# Nanobody variants against a PanZ acetyltransferase domain protein

Target, a PanZ acetyltransferase (GNAT) domain-containing protein from Gammaproteobacteria: MPVVAEIVSEPSAQDLIDLKKTYENQDDWLQKAVAGDDMVVAGRFNDRLVCAFVLRNEADHWVLEKLQVREITRRRGVARQTLNSALKTLGFERPISADLSNHPELTDLFTELGFEATNEKTYQWQP

Starting nanobody: EVQLVESGGGLVQAGGSLRLSCAASGFTSDDRKMTWYRQAPGKEREWVAAIISSGMAAYADSVKGRFTISRDNSKNTVYLQMNSLKPEDTAVYYCNVMEITRSNRIRLYWGQGTQVTVSS

Predicted complex (target, then binder):
């Protein structure tokens, strides 16, 4: 039973609860991210949001930030499924960059997903 | 066929008000974020405000407290009420719609823009 990615554009009350738990109630920025020019992308499993990340809008590309797996499902497999589902099904037409300097443990995952290093710290996925 | 038509721009003195409209038609999904951007001459396009179908809204810091975005779902129209206008608000204002299709794909649509000029 896979985690399926979706853009968080019309969250239900339960979706908002799930996102708040994912970010451990450090979510005062969430309304601006959902309604603004950034995109919030989340993984859904058994009708609950279990992983999320933000794509910050930089005109000609996206910057991936705030990747977080909900505590009760914290596993690398959930993040991988969410990112893979997003990259394959959501039709992104601009490059996505990620700064992994503070998360070197994620470089193998991002490489497996098709990101390539653009420098020591930054990885980029091409559509 | 999707169409976005902006209206309501014009010339106004500093401190005045304008209300912009963006009428949208031709969408197949109700899952849409409607956004205002603006672009002043020689500057990059700037995000101003956005609203989703539930009425959840967000604003750029430069306009918060002065601008209000709202939508009328029955008319598929989004509005931007601009109060306490300043010369730096002078720009072409563009309506943008992000549609998430039933296939979970992102489609972006842009209007042609409406000019707002705020004189000092």
């Amino acid at each position: 039973m896979p985690v399926v990615a979706e853009i968080v554009s019309e969250p239900s009350a339960q979706d908002l609860i799930d996102l708040k738990k994912t970010y451990e109630n450090q979510d005062d920025w969430l309304q601006k991210a959902v309604a603004g020019d950034d995109m919030v992308v989340a993984g859904r499993f058994n009708d609950r949001l279990v992983c999320a990340f933000v794509l910050r809008n930089e005109a000609d590309h996206w910057v991936l930030e705030k990747l977080q797996v909900r505590e009760i499902t914290r596993r690398r497999g959930v993040a991988r499924q969410t990112l893979n589902s997003a990259l394959k099904t959501l039709g992104f037409e601009r490059p996505i960059s990620a700064d992994l300097s503070n998360h070197p443990e994620l470089t193998d995952l991002f490489t497996e997903l098709g990101f390539e290093a653009t420098n020591e710290k930054t990885y980029q996925w091409q559509p | 066929e999707v169409q976005l038509v902006e209206s309501g721009g014009g010339l106004v003195q500093a401190g005045g008000s304008l209300r912009l409209s963006c009428a949208a038609s031709g969408f197949t999904s109700d899952d849409r974020k409607m956004t205002w951007y603006r672009q002043a001459p020689g500057k990059e396009r700037e995000w101003v405000a956005a609203i989703i179908s539930s009425g959840m809204a967000a604003y750029a810091d430069s306009v918060k407290g002065r601008f209000t975005i709202s939508r009328d779902n029955s008319k598929n129209t989004v509005y931007l009420q601009m109060n306490s206008l300043k010369p730096e608000d002078t720009a072409v204002y563009y309506c943008n719609v992000m549609e998430i299709t039933r296939s979970n794909r992102i489609r972006l649509y842009w209007g042609q823009g409406t000019q707002v000029t705020v004189s000092s």

All structures and binding outcomes here are computer predictions, not measurements. Numbering is sequential along each chain and follows no antibody scheme. Residues belong to the binder unless marked as the target's.

The site centers on the end of a target helix and the following loop, Q31 to D38. Binder K33 hydrogen bonds to the backbone there, while W47, A50, M56 and A58 pack around it. CDR2 also meets the acidic target residue E10, and CDR3 covers a hydrophobic patch formed by target I7, M39, L90 and F92. The starting design is the first running best.

## 1. K33Y

K33Y is predicted to impair binding severely. The CDR1 lysine hydrogen bonds to the backbone of target V34, G36 and D38, whereas the tyrosine variant has no reliable pose. An ammonium group suits the exposed carbonyls at a helix end, and a bulky ring probably cannot replace it.

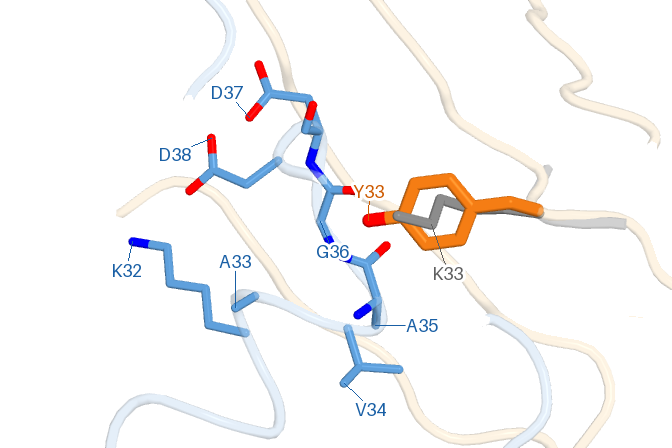
K33Y laid onto the earlier pose beside target K32 to D38, with the old side chain gray, the new one orange and target residues blue. Dashes in these pictures mark polar contacts in a single prediction; the description keeps to bonds found in a majority of the models.

## 2. R32V+R105K

Predicted affinity is essentially unchanged with R32V+R105K. In CDR1, valine gives up a marginal contact with target E10. In CDR3, R105 only grazes target L90 and G91, while K105 forms a salt bridge with target E93. Y37 also gains a hydrogen bond to target D37, but these additions bring no net benefit and the variant is not kept.

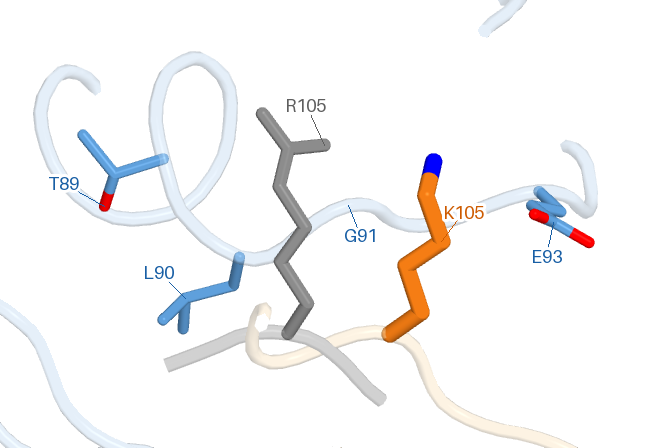
R105K near target T89, L90, G91 and E93.

## 3. R32K

R32K is computed to be neutral. Lysine preserves the charge but loses the faint contact with target E10, suggesting that position 32 contributes little. The starting design remains the running best.

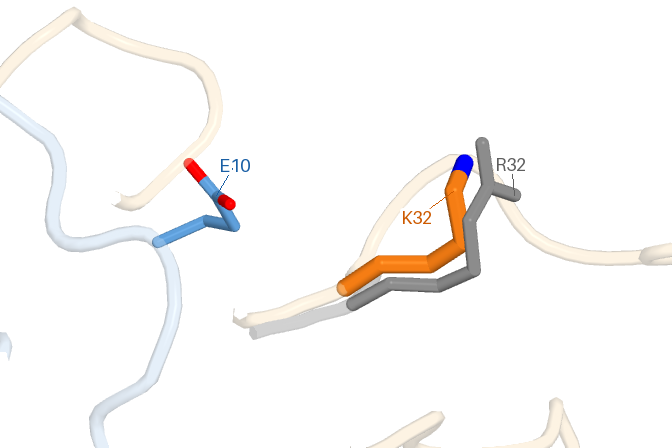
R32K beside target E10.

## 4. M56S+N104Y

With M56S+N104Y, predicted affinity decreases sharply. M56 in CDR2 lies against target Q31 and V34, and N104 in CDR3 against target L90, but the variant cannot be placed with confidence. Serine removes nonpolar surface and tyrosine adds bulk, so either could be responsible.

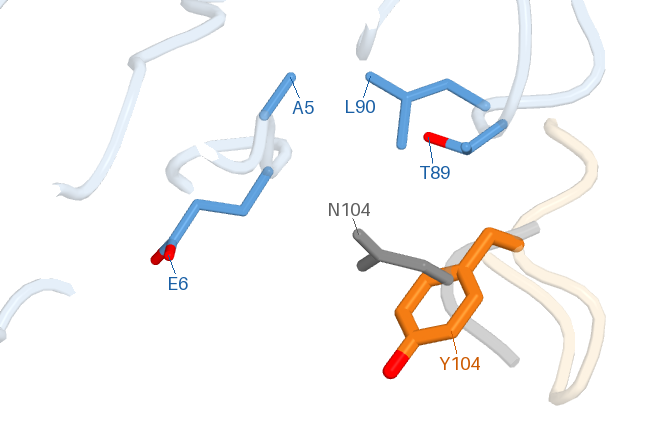
N104Y near target A5, E6, T89 and L90.

## 5. K33I

K33I is computed to be highly unfavorable. No dependable pose emerges, and the isoleucine side chain cannot donate lysine's hydrogen bonds to the target backbone. Together with K33Y, this suggests that hydrophobic packing is no substitute for the charged tip.

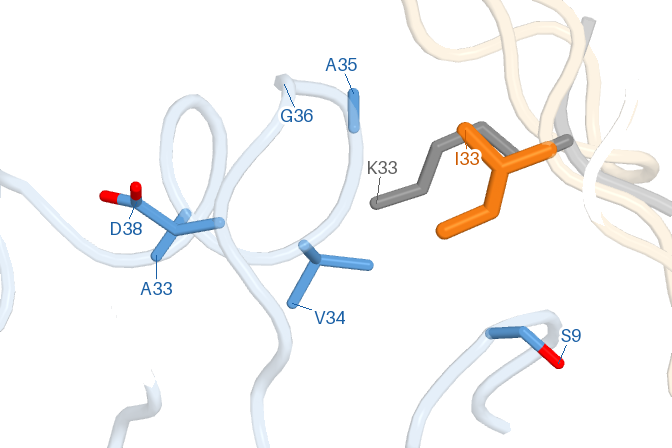
K33I laid onto the earlier pose, with target S9, V34, G36 and D38.

## 6. A57T+I100M

A57T+I100M is predicted to impair binding. In the running best, the A57 backbone hydrogen bonds to target Q31 and I100 rests on target I7. The variant's placement is uncertain, so its contacts cannot show whether branching in CDR2 or a more flexible side chain in CDR3 is the cause.

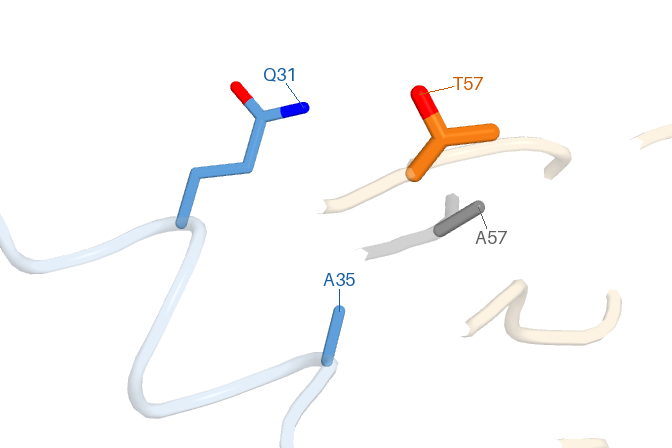
A57T beside target Q31 and A35.

## 7. A50Y+S53G

A large decrease in predicted affinity follows A50Y+S53G. A50 sits against target G36 and S53 hydrogen bonds to target E10, while the variant finds no convincing pose. Tyrosine may crowd a space that fits a methyl group, and glycine removes a hydroxyl and may loosen CDR2. The two effects are not separated.

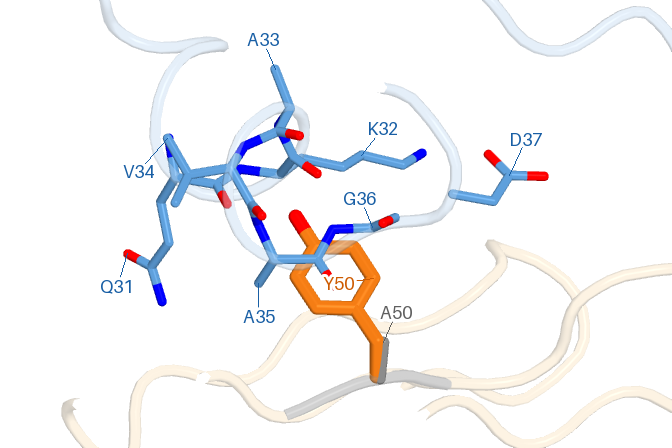
A50Y laid onto the earlier pose against target Q31 to D37.

## 8. M56A+N104D

M56A+N104D is computed to be unfavorable. Alanine shortens the side chain that covers target Q31 and V34, and aspartate puts a charge where N104 meets hydrophobic target L90. The resulting pose is unreliable. As in variant 4, both positions change together, so neither can be singled out.

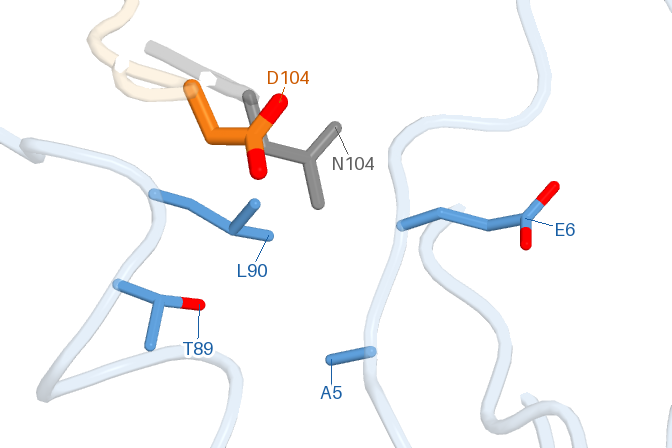
N104D near target A5, E6, T89 and L90.

## 9. S103R

Predicted affinity increases with S103R. Serine and arginine both merely brush target T89 from CDR3, so direct contacts do not explain the gain. Longer-range attraction to acidic target residues is one possibility. This variant becomes the running best.

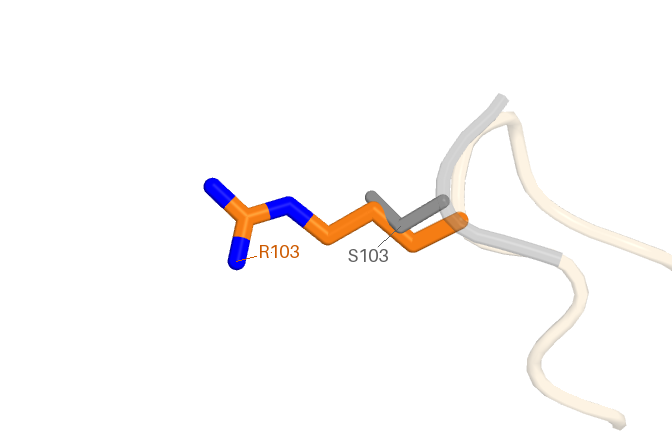
S103R, with no target residue close enough to be drawn.

## 10. I52N

Predicted affinity decreases with I52N. Isoleucine packs against target E10, whereas asparagine hydrogen bonds to the backbone of target S9 and touches target A35. Contacts appear elsewhere, including a salt bridge from R107 to target E93, but S53 loses its backbone hydrogen bond to target E10, and K33 and W47 lose some packing. The looser hold on target E10 may outweigh the gains, and the variant is set aside.

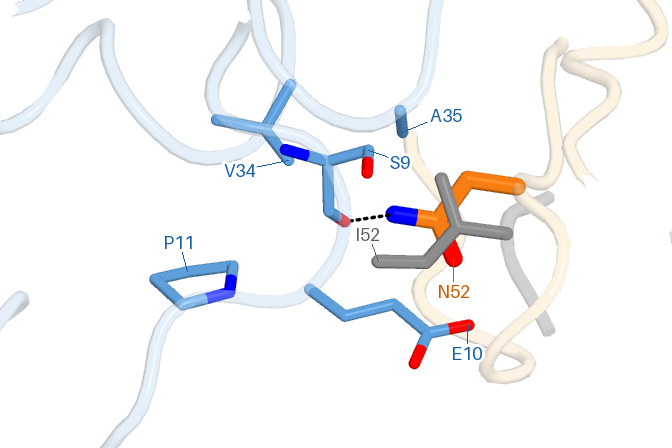
I52N among target S9, E10, P11, V34 and A35.

## 11. I52L+M56S

I52L+M56S is predicted to impair binding greatly. The changes reshape the side chain against target E10 and shorten the one against target Q31 and V34, leaving no trustworthy pose. Each variant that shortens M56 has fared worse, which implicates its packing, although a second change is always present.

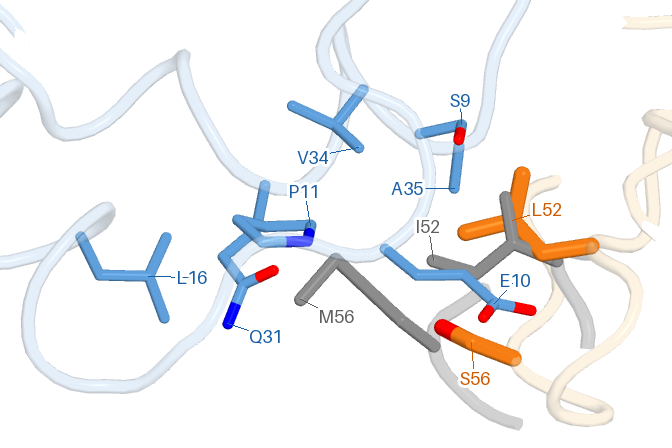
I52L+M56S with target E10, P11, L16, Q31 and V34.

## 12. I52N+S53R

I52N+S53R is predicted to improve binding. N52 again hydrogen bonds to the backbone of target S9, now while retaining contact with target E10. R53 trades serine's side-chain hydrogen bond for packing along that glutamate and preserves the backbone bond. K33 also gains a hydrogen bond to the backbone of target A33.

Only S53R distinguishes this from variant 10, so arginine appears to make N52 workable, perhaps by steadying CDR2 against the acidic loop. Both changes join S103R in the running best.

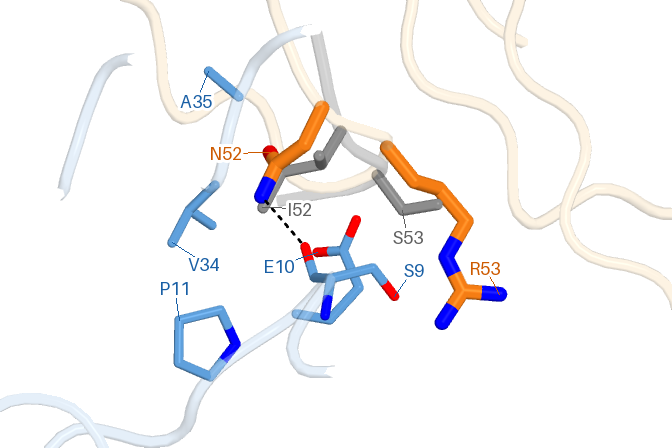
I52N+S53R among target S9, E10, P11, V34 and A35.

## 13. R103S+R105Y

R103S+R105Y leaves predicted affinity about level. S103 loses a glancing contact with target L90, and Y105 replaces a salt bridge to target E93 with packing against target G91 and E93. N104 gains a backbone hydrogen bond to target G91, and I106 meets target F92. A benefit from tyrosine may offset the loss of R103, but the running best stays as it is.

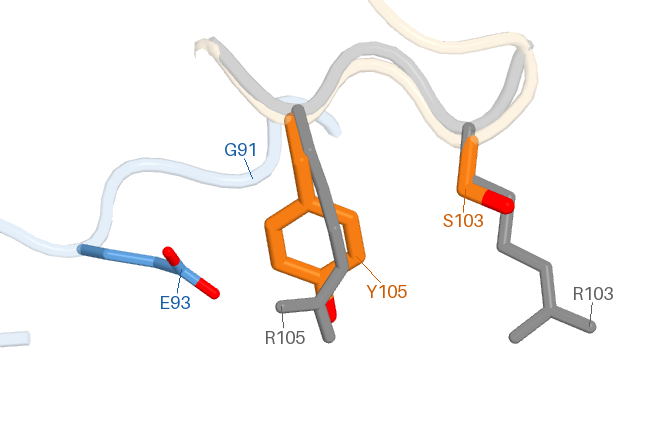
R103S+R105Y with target G91 and E93.

## 14. M98N+R103S

The pair M98N+R103S is computed to be unfavorable. M98 in CDR3 packs against target D37, M39 and W62, while the shorter, polar asparagine only skims target G36 to M39. S103 makes no stable contact. Lost hydrophobic packing is a plausible cause, though removing R103 could also account for the result.

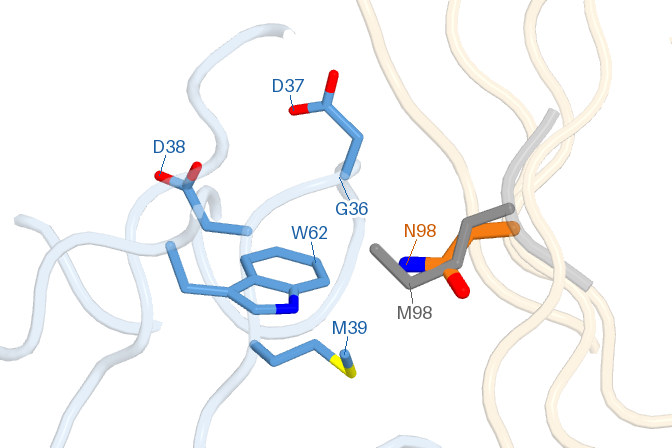
M98N beside target G36 to M39 and W62.

## 15. N104K+R105Y

N104K+R105Y is computed to be favorable. K104 retains only a light touch on target L90 and grazes target I7. Y105 gives up the salt bridge but settles against target M39, W62, F92 and E93, and its backbone hydrogen bonds to that of target L90. I106 leaves target M39, while T35 and N96 gain hydrogen bonds to target D37.

An aromatic ring suits this largely hydrophobic patch. It sits differently in variant 13, however, so its placement probably depends on residues 103 and 104. Both changes enter the running best.

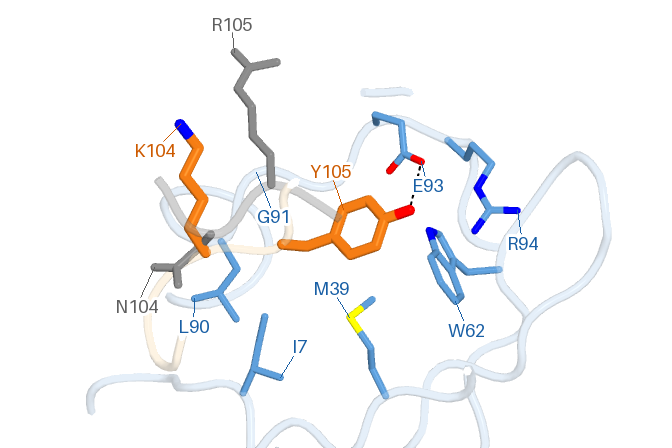
N104K+R105Y with target I7, M39, W62, L90 and E93.

## 16. R53N+I100L

Predicted affinity decreases steeply with R53N+I100L. N53 still touches target E10 and hydrogen bonds to it, but the backbone bond is lost, as are the S54 hydrogen bonds and N52 packing to the same glutamate. L100 keeps contact with target I7 but not target S9. The weakened CDR2 network seems the likelier cause, though neither change is tested alone.

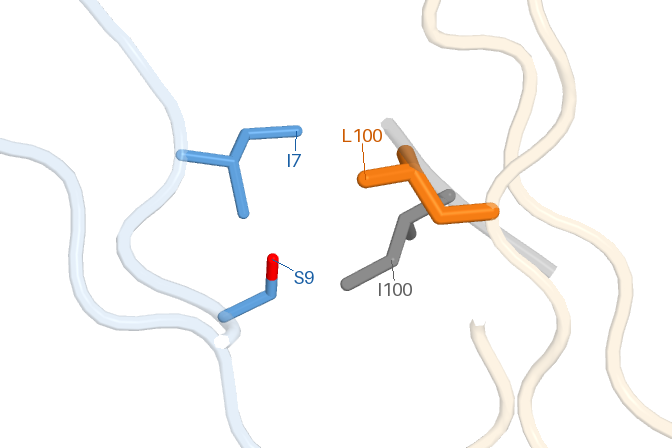
I100L beside target I7 and S9.

## 17. M98N+R103S

Repeated on the current running best, M98N+R103S is predicted to impair binding severely. N98 again gives up methionine's packing against target D37, M39 and W62, and S103 has no lasting contact. N96 loses its hold on target D37 and R102 its salt bridge to target E6. New CDR3 contacts with target G91 and I7 apparently do not compensate.

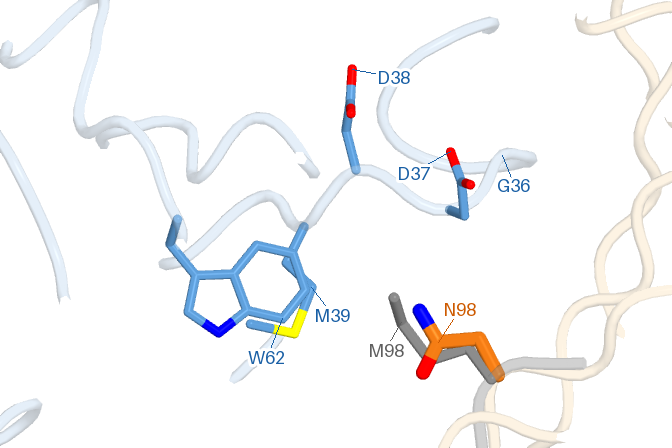
M98N near target G36, D37, D38, M39 and W62.

## 18. R103S

R103S alone is computed to be unfavorable and is not kept. R103 only grazes target V4, A5, T89 and L90, yet with serine, which makes no steady contact, T35 and N96 lose their hydrogen bonds to target D37. Arginine may therefore help indirectly, through the seating of CDR3. The decrease is smaller than in variant 17, suggesting that M98N carries a cost of its own.

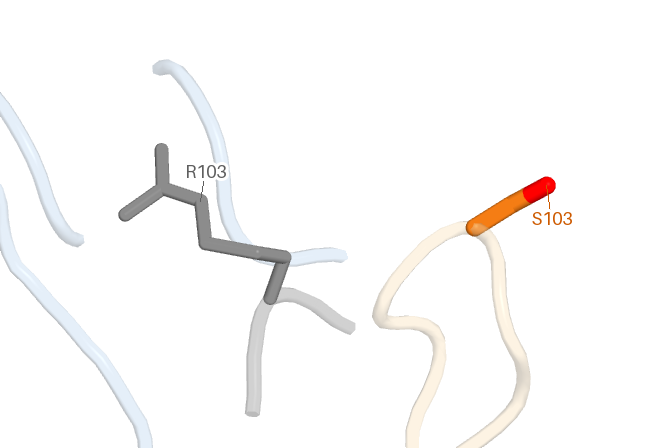
R103S, with the old binder laid onto the new pose and no target residue close enough to be drawn.

## The final design and what the target favors

The overall best is variant 15, which carries I52N+S53R+S103R+N104K+R105Y. Its interface is modelled with confidence, and its predicted binding is far better than that of the starting design.

Final nanobody: EVQLVESGGGLVQAGGSLRLSCAASGFTSDDRKMTWYRQAPGKEREWVAAINRSGMAAYADSVKGRFTISRDNSKNTVYLQMNSLKPEDTAVYYCNVMEITRRKYIRLYWGQGTQVTVSS

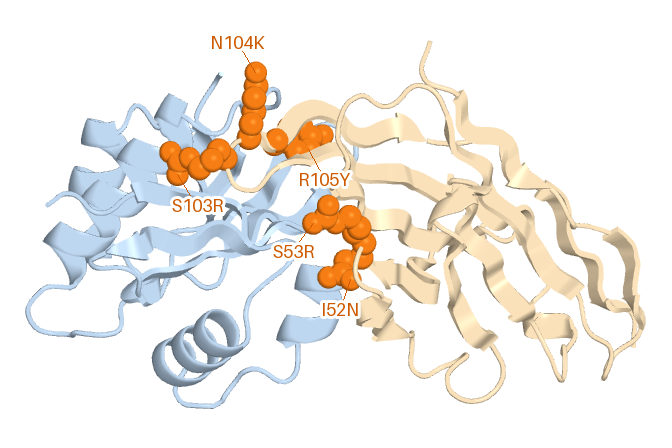
The final complex, with the target pale blue, the binder pale orange and the side chains that differ from the start as orange spheres.

At the end of the target helix, the predictions favor lysine at binder position 33 to donate hydrogen bonds to the backbone, with polar T35, Y37 and N96 around target D37. They also favor keeping a small A50 and a long, nonpolar M56, although that evidence comes only from paired changes. At target E10, they favor N52 together with R53, with the backbone hydrogen bonds from positions 53 and 54 intact.

In CDR3, the predictions favor methionine at 98 and tyrosine at 105 against target M39 and W62, with the tyrosine accompanied by K104. Arginine is preferred at 103 despite its sparse contacts.

The predictions argue against an aromatic or aliphatic replacement for K33, a short polar residue at 98, serine at 103, and combinations that shorten M56, enlarge A50 or loosen the hold on target E10. An added salt bridge or hydrogen bond does not by itself ensure higher predicted affinity, so each change is best judged alongside its neighbors.